A glutamate on one strand of D-aminoacyl-tRNA deacylase, from a Deltaproteobacteria bacterium, offers a binder two things at once: a negative charge and a backbone available for hydrogen bonding. This enzyme is our target, and we begin with a nanobody modelled against that strand and its neighbours.

Target sequence: MRVLLQRVCSASVEVEGKMLSEISRGLLLFVGITHQDDPGIANQLAKKCAQLRIFEDEQQRQHQCSALDLNLEALVVSQFTLYGNTNKGRRPGFDQSAPPQKAETLYETFIECLRNTGLRCASGKFRAEMKVSLINEGPVTYLLEKENKTS

Starting nanobody: QVQLQESGGGLVQAGGSLRLSCAASERTISNYSVGWFRQAPGREREFLAQIRGRRDKTYYAESVKDRTTISRDNAKNTVYLEMNNLNADDTGIYFCAAGRTAFTTSENDYDYWGQGTQVTVSS

Backbone model:
Amino acid sequence: MRVLLQRVCSASVEVEGKMLSEISRGLLLFVGITHQDDPGIANQLAKKCAQLRIFEDEQQRQHQCSALDLNLEALVVSQFTLYGNTNKGRRPGFDQSAPPQKAETLYETFIECLRNTGLRCASGKFRAEMKVSLINEGPVTYLLEKENKTS
Amino acid sequence: QVQLQESGGGLVQAGGSLRLSCAASERTISNYSVGWFRQAPGREREFLAQIRGRRDKTYYAESVKDRTTISRDNAKNTVYLEMNNLNADDTGIYFCAAGRTAFTTSENDYDYWGQGTQVTVSS
Repeated sequence: MRVLLQRVCSASVEVEGKMLSEISRGLLLFVGITHQDDPGIANQLAKKCAQLRIFEDEQQRQHQCSALDLNLEALVVSQFTLYGNTNKGRRPGFDQSAPPQKAETLYETFIECLRNTGLRCASGKFRAEMKVSLINEGPVTYLLEKENKTS
Repeated sequence: QVQLQESGGGLVQAGGSLRLSCAASERTISNYSVGWFRQAPGREREFLAQIRGRRDKTYYAESVKDRTTISRDNAKNTVYLEMNNLNADDTGIYFCAAGRTAFTTSENDYDYWGQGTQVTVSS
């Protein structure tokens, strides 16, 4: 499972010209699912996202607080292209991305695990064409990855 | 586990007003974002309004924002929806829903749903 985490002043998702979901200050999380992923991986990454200390405290000291410590919000967007292979020619390959049914199930599991930490989160629409708007604060961007071995 | 019950539906004259209630049976509803949705016969369920958890910040669907108010009474553990100037297109089943979410119009972001209350607008 790959999560591209961005620290944002705001983020939103629009589908078919209509606002679907929006957050103020918090985390924008793009989530990609691979074939060997399971609910345990989803839970580990969700906890890590909620607890990652990347926000200033009340004394403006850098990287003292998590989104969870500050009662911030998250916006979770499915992004299968995080498993895009760009190493062979100009056309990306997606052999490492899980099938749609497995990807949707684990994407929803990740959101549930994230909510179980106490972090409020809204989501995009799985496999929809989405317009994602964000203001990255910093900038701060992390790629978080956890994978099971294939054998 | 949050149980939600809508009330205040029924028959309303066109041009009239309604006030729906969404009562939570357990836990303080103030920690949840609460949304109102409606479903007209043969149509998909549509978002009407949300009140944000831990805040009184409110959001409205563009189609109803000028005649609709969502509010919360934490002492009664209840969320209200008021709509004015009703017309036949407002006929349908009205649902409240609660979720551990930010602003969203997506049904999938709400964990708990009431059974719905019928509103019928007569001319």

Every structure and outcome here is computed, and none is measured in an assay. Residues are numbered sequentially along each chain, without an antibody numbering scheme. Each step applies a set of nanobody mutations to the running best, initially the starting design.

## Step 1: R54Y/F103V/D109R

In CDR2, Arg54 lies against the like-charged target Arg120. In CDR3, Phe103 covers target Met19, Ser21 and Glu22, while Asp109 forms a salt bridge with target Arg115 and hydrogen bonds with Ser123. If we introduce R54Y/F103V/D109R, what we will see is much looser predicted binding.

No reliable pose emerges. One plausible cause is the charge reversal at 109, which would set two arginines against each other.

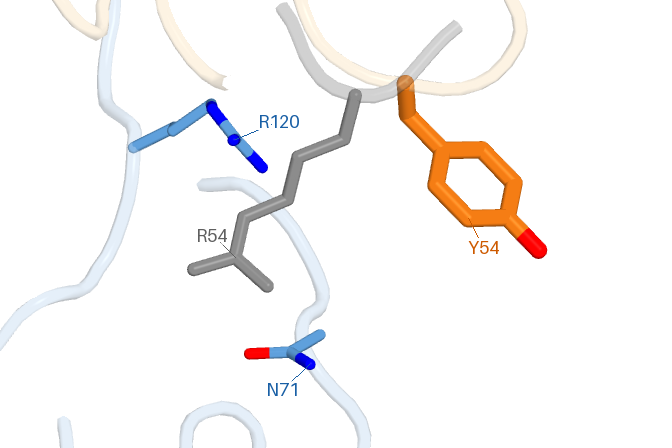
R54Y overlaid on the earlier pose near target Asn71 and Arg120, with the old side chain gray, the new one orange and target residues blue. Here and below, any dashes link polar atoms that lie close in one sampled model; the description keeps to bonds found in a majority of the models.

## Step 2: R100K/F103V

Arg100 in CDR3 reaches target Glu112, Arg115 and Asn116 and pairs with the backbone of Cys121. Phe103 likewise pairs backbones with target Glu22. In the event of R100K/F103V, predicted affinity will probably stay put.

Lys100 keeps only the Cys121 bond, and Val103 holds only Glu22. The binder's Tyr59 now touches target Met19, and two like-charge encounters disappear, perhaps offsetting the losses. The starting design stays.

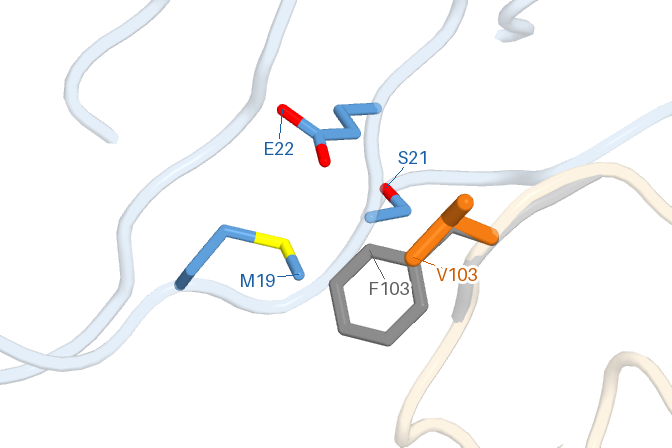
F103V beside target Met19, Ser21 and Glu22.

## Step 3: R52E/G53K/F103P

In CDR2, Arg52 forms a salt bridge with target Glu73, and Gly53 grazes Arg120. Phe103 supplies the backbone bond to target Glu22. The R52E/G53K/F103P variant is predicted to bind far less avidly than the running best.

Its placement is uncertain. All three mutations are suspect: two put like charges near each other, and proline lacks the amide hydrogen used in backbone pairing.

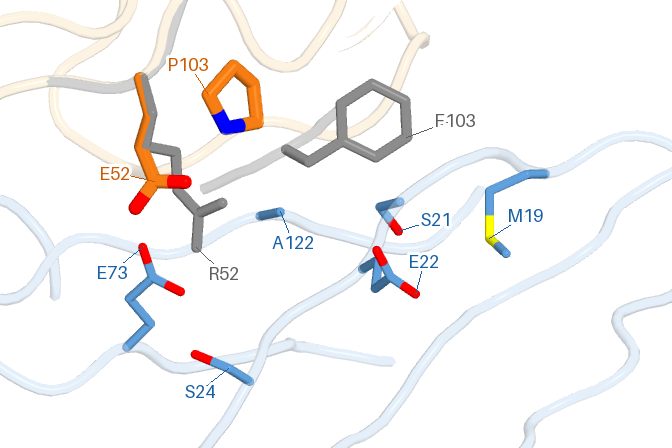
F103P and R52E overlaid on the earlier pose, with target Met19, Ser21, Glu22 and Glu73.

## Step 4: R52K/R54S

Arg52 both rests on target Glu73 and balances its charge, while Arg54 presses against target Arg120. The R52K/R54S variant is modelled as a stronger binder than the running best.

Lys52 preserves the salt bridge, and Ser54 only brushes target Asn71 and Arg120. Relief of repulsion is a likely explanation, though the mutations are not tested separately. Both carry forward.

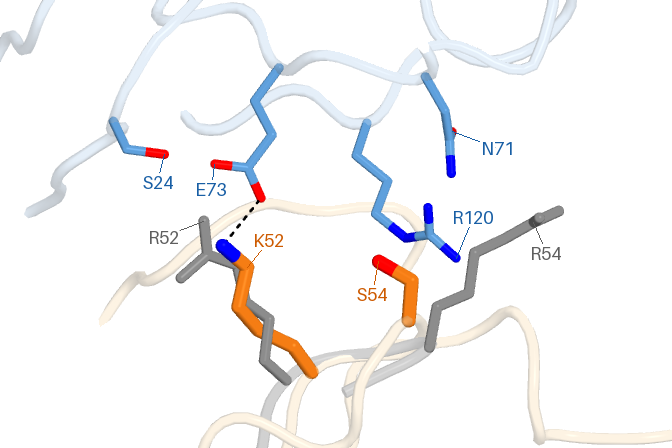
R52K and R54S among target Ser24, Asn71, Glu73 and Arg120.

## Step 5: G53Y/R100Y

Gly53 has little contact with target Arg120, whereas Arg100 ties CDR3 to the target helix bearing Glu112 and Arg115. If we introduce G53Y/R100Y, we can expect far looser binding.

The model cannot settle on a pose. A ring may crowd the space left by glycine, and tyrosine cannot reproduce the salt bridge at 100.

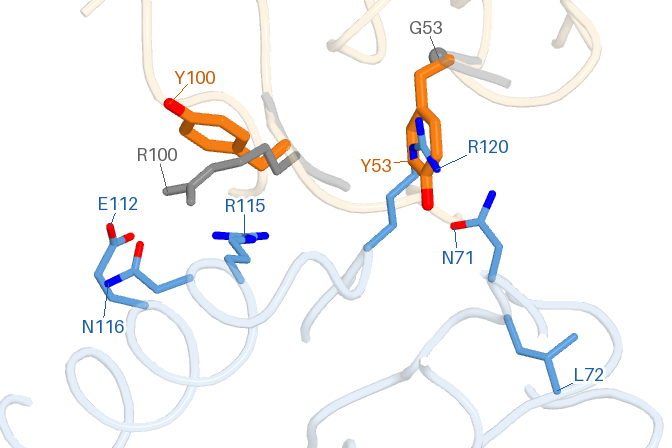
R100Y and G53Y overlaid on the earlier pose, with target Glu112, Arg115, Asn116 and Arg120.

## Step 6: S54P/S106G

Ser54 skims target Asn71 and Arg120, and Ser106 in CDR3 rests on target Leu20. In the event of S54P/S106G, computed affinity will probably decrease sharply.

No convincing complex forms, which these modest contacts hardly explain. Proline restricts a backbone and glycine loosens it, so loop shape may be responsible.

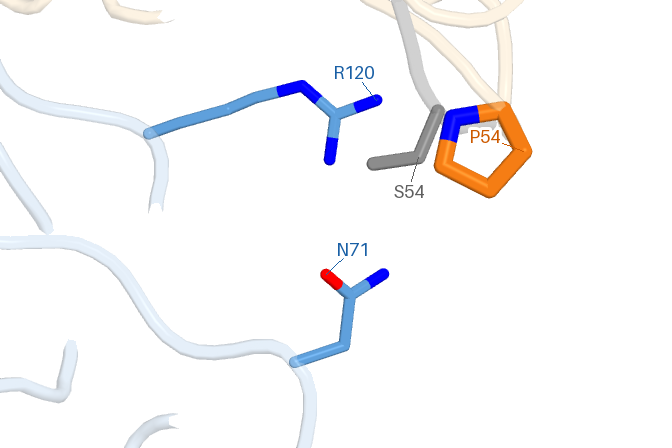
S54P overlaid on the earlier pose near target Asn71 and Arg120.

## Step 7: G53A/R55D

Gly53 sits just within reach of target Arg120, and its CDR2 neighbour Arg55 has no lasting partner on the target. The G53A/R55D variant is predicted to bind more avidly than the running best.

The contacts are essentially unchanged and offer no explanation. Alanine may steady the loop, or a less positive CDR2 may suit the region around Arg120. We keep both mutations.

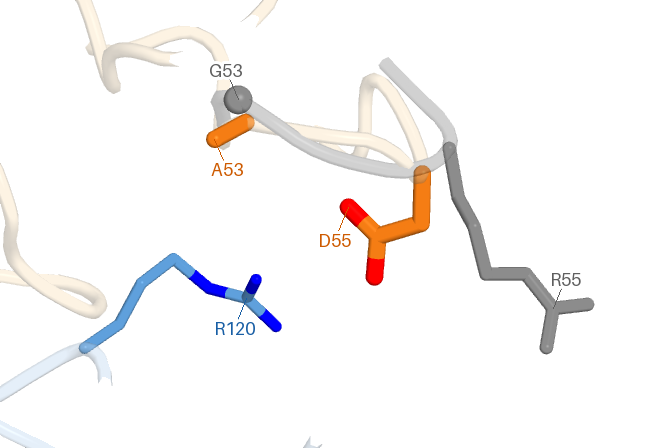
G53A and R55D with target Arg120.

## Step 8: A102Y/T105E/D109L

Along CDR3, Ala102 rests on target Glu73, Thr105 bonds to the backbone of target Met19 and Leu20, and Asp109 engages target Arg115, Ala122 and Ser123. The A102Y/T105E/D109L variant is, by prediction, a much weaker binder than the running best.

It has no dependable pose. Tyrosine may be too large for the alanine's space, and leucine can make neither a salt bridge nor side-chain hydrogen bonds.

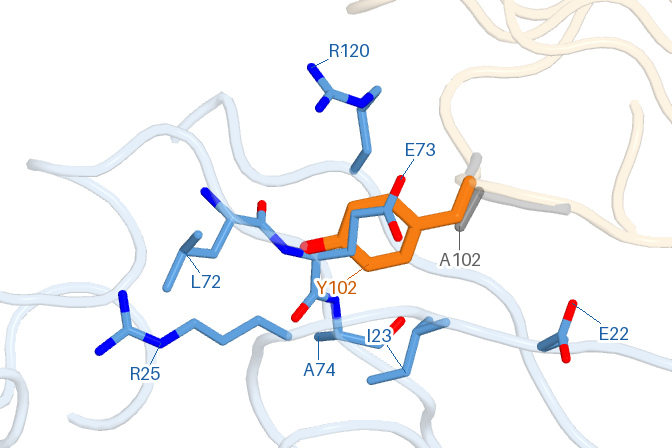
A102Y overlaid on the earlier pose, with target Glu22, Ile23, Glu73 and Arg120.

## Step 9: R100N/F103Y

Arg100 still spans target Glu112, Arg115, Asn116 and Cys121, while Phe103 lies on target Glu22 and bonds to its backbone. If we introduce R100N/F103Y, the prediction is looser binding.

Asn100 bonds to the backbones of target Arg115, Leu119 and Cys121 and touches Arg120. Tyr103 keeps the Glu22 contacts. The Glu112 salt bridge goes, but its loss is tolerated in step 2, so the cause remains unclear.

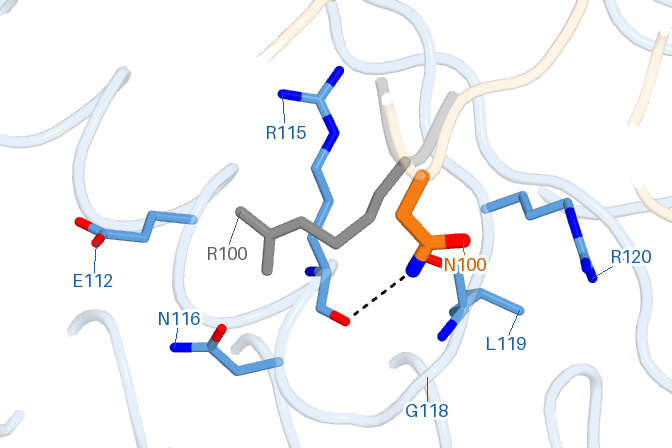
R100N with target Glu112, Arg115, Asn116, Leu119 and Arg120.

## Step 10: K52R/R100N/D109E

Lys52 pairs with target Glu73, Arg100 reaches the target helix, and Asp109 links target Arg115 with Ala122 and Ser123. In the event of K52R/R100N/D109E, predicted affinity will probably increase.

The interface rearranges. Arg52 now engages both the charge and the backbone of target Glu22, where the binder's Lys57 and Tyr59 join it, and Ser54 bonds to target Glu73. Asn100 bonds to the backbone of target Gly118 and touches Arg120. Glu109 keeps Ala122 and Ser123 but releases Arg115.

The cluster around Glu22 may account for the gain. Since R100N also appears in step 9, its value seems to depend on its company. All three mutations carry forward.

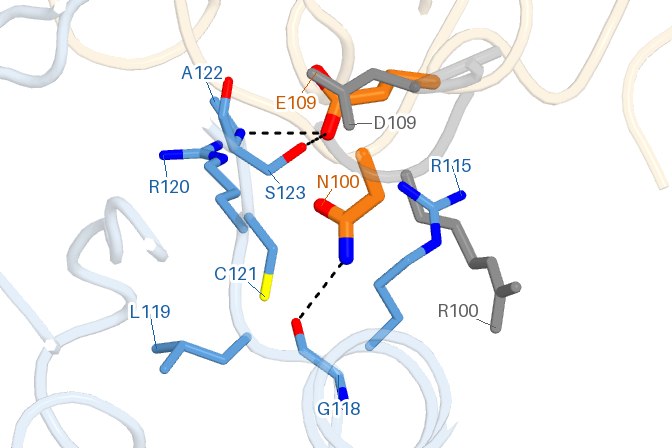
R100N and D109E with target Arg115, Gly118, Arg120, Ala122 and Ser123.

## Step 11: R52Q/A102K

Arg52 holds target Glu22 and touches Ser24, while Ala102 nestles against target Ile23 and Glu73. The R52Q/A102K variant is expected to bind much less avidly than the running best.

The model cannot place it with confidence. Glutamine forfeits the salt bridge, and lysine may be too long for position 102 despite the acid nearby.

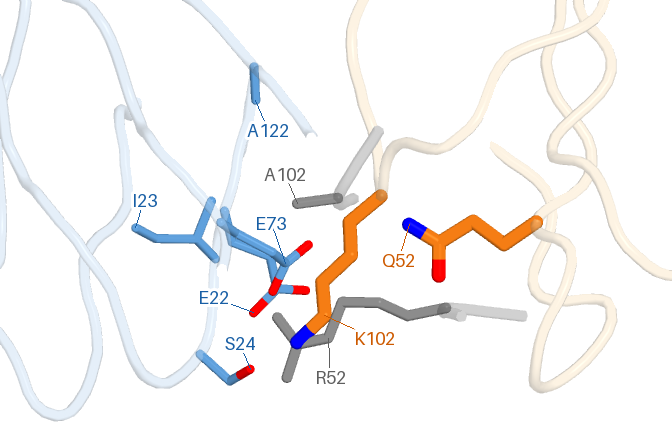
A102K and R52Q overlaid on the earlier pose, with target Glu22, Ile23, Ser24 and Glu73.

## Step 12: R52M/T101V/F103Y

Arg52 and Phe103 both contact target Glu22, and Thr101 in CDR3 hydrogen bonds to the backbone of target Cys121. The R52M/T101V/F103Y variant is computed to be a far weaker binder than the running best.

Met52 and Val101 make only glancing contact. Tyr103 retains Glu22 but leaves Met19 and Ser21, and the binder's Ser54, Lys57 and Tyr59 lose their polar bonds. New backbone bonds elsewhere in CDR3 apparently cannot replace the missing charge and hydroxyl.

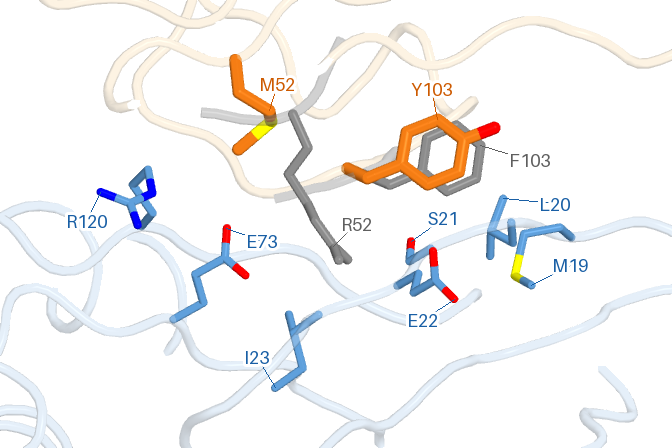
F103Y and R52M with target Met19, Ser21, Glu22, Glu73 and Arg120.

## Step 13: A53H/N100I

Ala53 grazes target Arg120, while Asn100 rests on it and bonds to the backbone of Gly118. If we introduce A53H/N100I, we should see looser binding in the model.

His53 and the backbone of the binder's Asn31 gain hydrogen bonds to Arg120, but Ile100 loses the Gly118 bond. That loss, or crowding by histidine, may outweigh the added contacts.

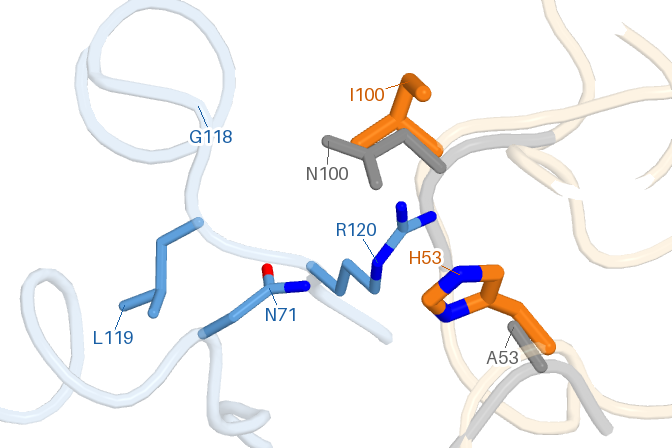
N100I and A53H with target Gly118, Leu119 and Arg120.

## Step 14: N100T/T104V

Asn100 contacts target Gly118 and Arg120, and Thr104 in CDR3 lightly touches target Leu20 and Ser21. In the event of N100T/T104V, modelled affinity will probably fall steeply.

Thr100 scarcely reaches Arg120, and Val104 lands on target Ala122. The binder's Thr101 trades target Cys121 for Glu73, while Arg52 and Ser54 each lose a hydrogen bond. CDR3 seems to have slipped along the site.

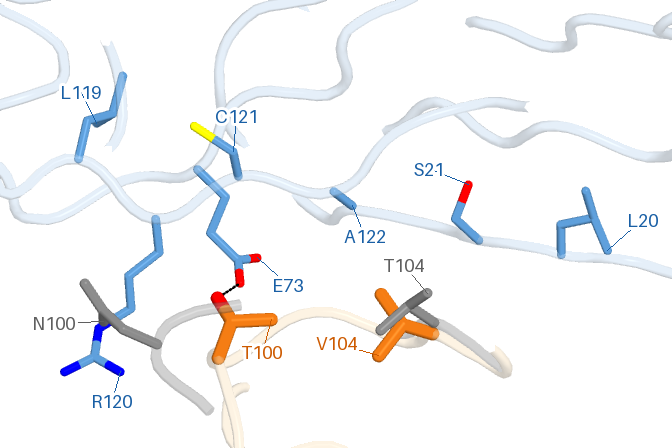
N100T and T104V with target Leu20, Ser21, Arg120 and Ala122.

## Step 15: R52F/A102I/S106N

Arg52 binds target Glu22, Ala102 lies against target Ile23 and Glu73, and Ser106 just meets target Leu20. The R52F/A102I/S106N variant is predicted to bind far less avidly than the running best.

No trustworthy pose results. As in step 11, removing the charge at 52 and enlarging 102 are both plausible causes.

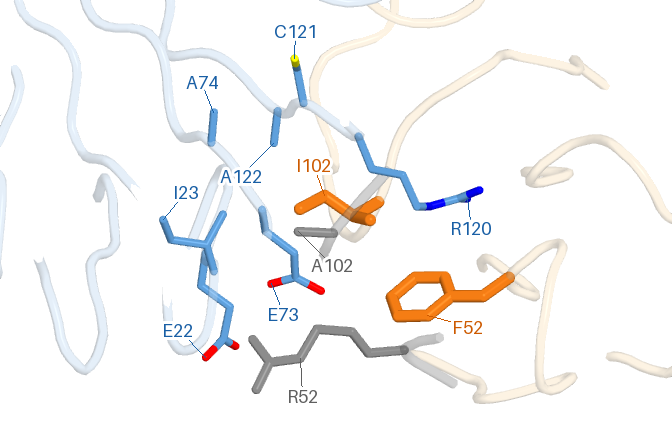
A102I and R52F overlaid on the earlier pose, with target Glu22, Ile23 and Glu73.

## Step 16: T101H/F103V

Thr101 bonds to the backbone of target Cys121, and Phe103 spreads over target Met19, Ser21 and Glu22. The T101H/F103V variant is modelled as a much weaker binder than the running best.

His101 loses the bond, Val103 keeps only Glu22, and Arg52 swings from target Glu22 back to Glu73. Valine is tolerated in step 2, which casts suspicion on histidine, although the surrounding interface has since changed.

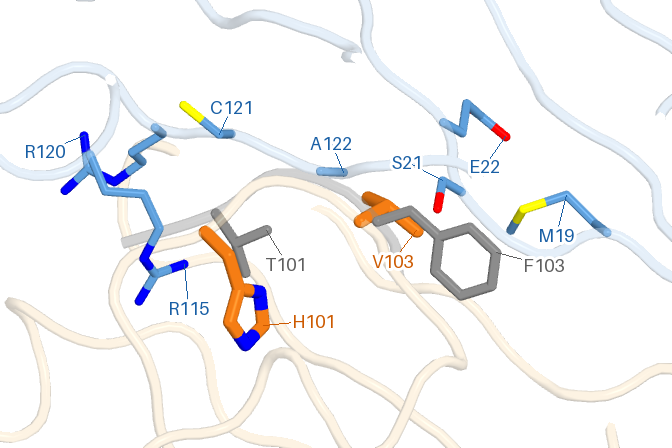
F103V and T101H with target Met19, Ser21, Glu22, Arg120 and Cys121.

## Step 17: F103D/T105S

Phe103 and Thr105 pair with the backbones of target Glu22 and Leu20, respectively. If we introduce F103D/T105S, what we will see is far looser predicted binding.

The pose becomes unreliable. Aspartate removes the packing ring and would bring a negative charge beside Glu22, making it a likelier cause than the conservative serine.

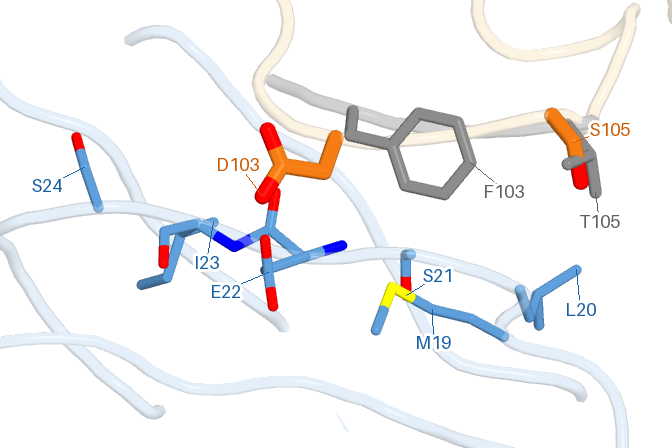
F103D and T105S overlaid on the earlier pose, with target Met19, Leu20, Ser21 and Glu22.

## What the target asks of a binder

The best design comes from step 10 and differs from the start by G53A/R54S/R55D/R100N/D109E. It is predicted to bind far more strongly than the start, with a confidently modelled interface.

Final nanobody: QVQLQESGGGLVQAGGSLRLSCAASERTISNYSVGWFRQAPGREREFLAQIRASDDKTYYAESVKDRTTISRDNAKNTVYLEMNNLNADDTGIYFCAAGNTAFTTSENEYDYWGQGTQVTVSS

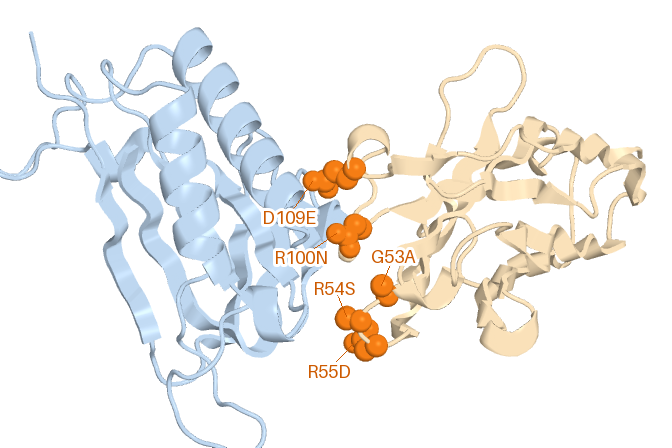
The final complex, with the target pale blue, the binder pale orange and side chains that differ from the start as orange spheres.

Every mutation is tried in company, so preferences at single positions are inferences. The predictions favor a CDR3 laid along the target's strands, with Phe103 and Thr105 pairing with the backbones of target Glu22 and Leu20. They favor a hydroxyl at 101 for target Cys121, a small alanine at 102, and asparagine at 100 when accompanied by Arg52 and Glu109. An acid suits 109, beside target Ser123, while the binder's Asp111 ends up pairing with target Arg115.

In CDR2, the predictions favor a positive residue at 52, with Arg52, Lys57 and Tyr59 gathered around target Glu22. Small residues suit 53 and 54, and an acid is welcome at 55, at least alongside Ala53. They argue against losing the positive charge at 52 or the acid at 109, adding bulk at 53 or 102, replacing Thr101, and placing proline at 54 or either proline or aspartate at 103.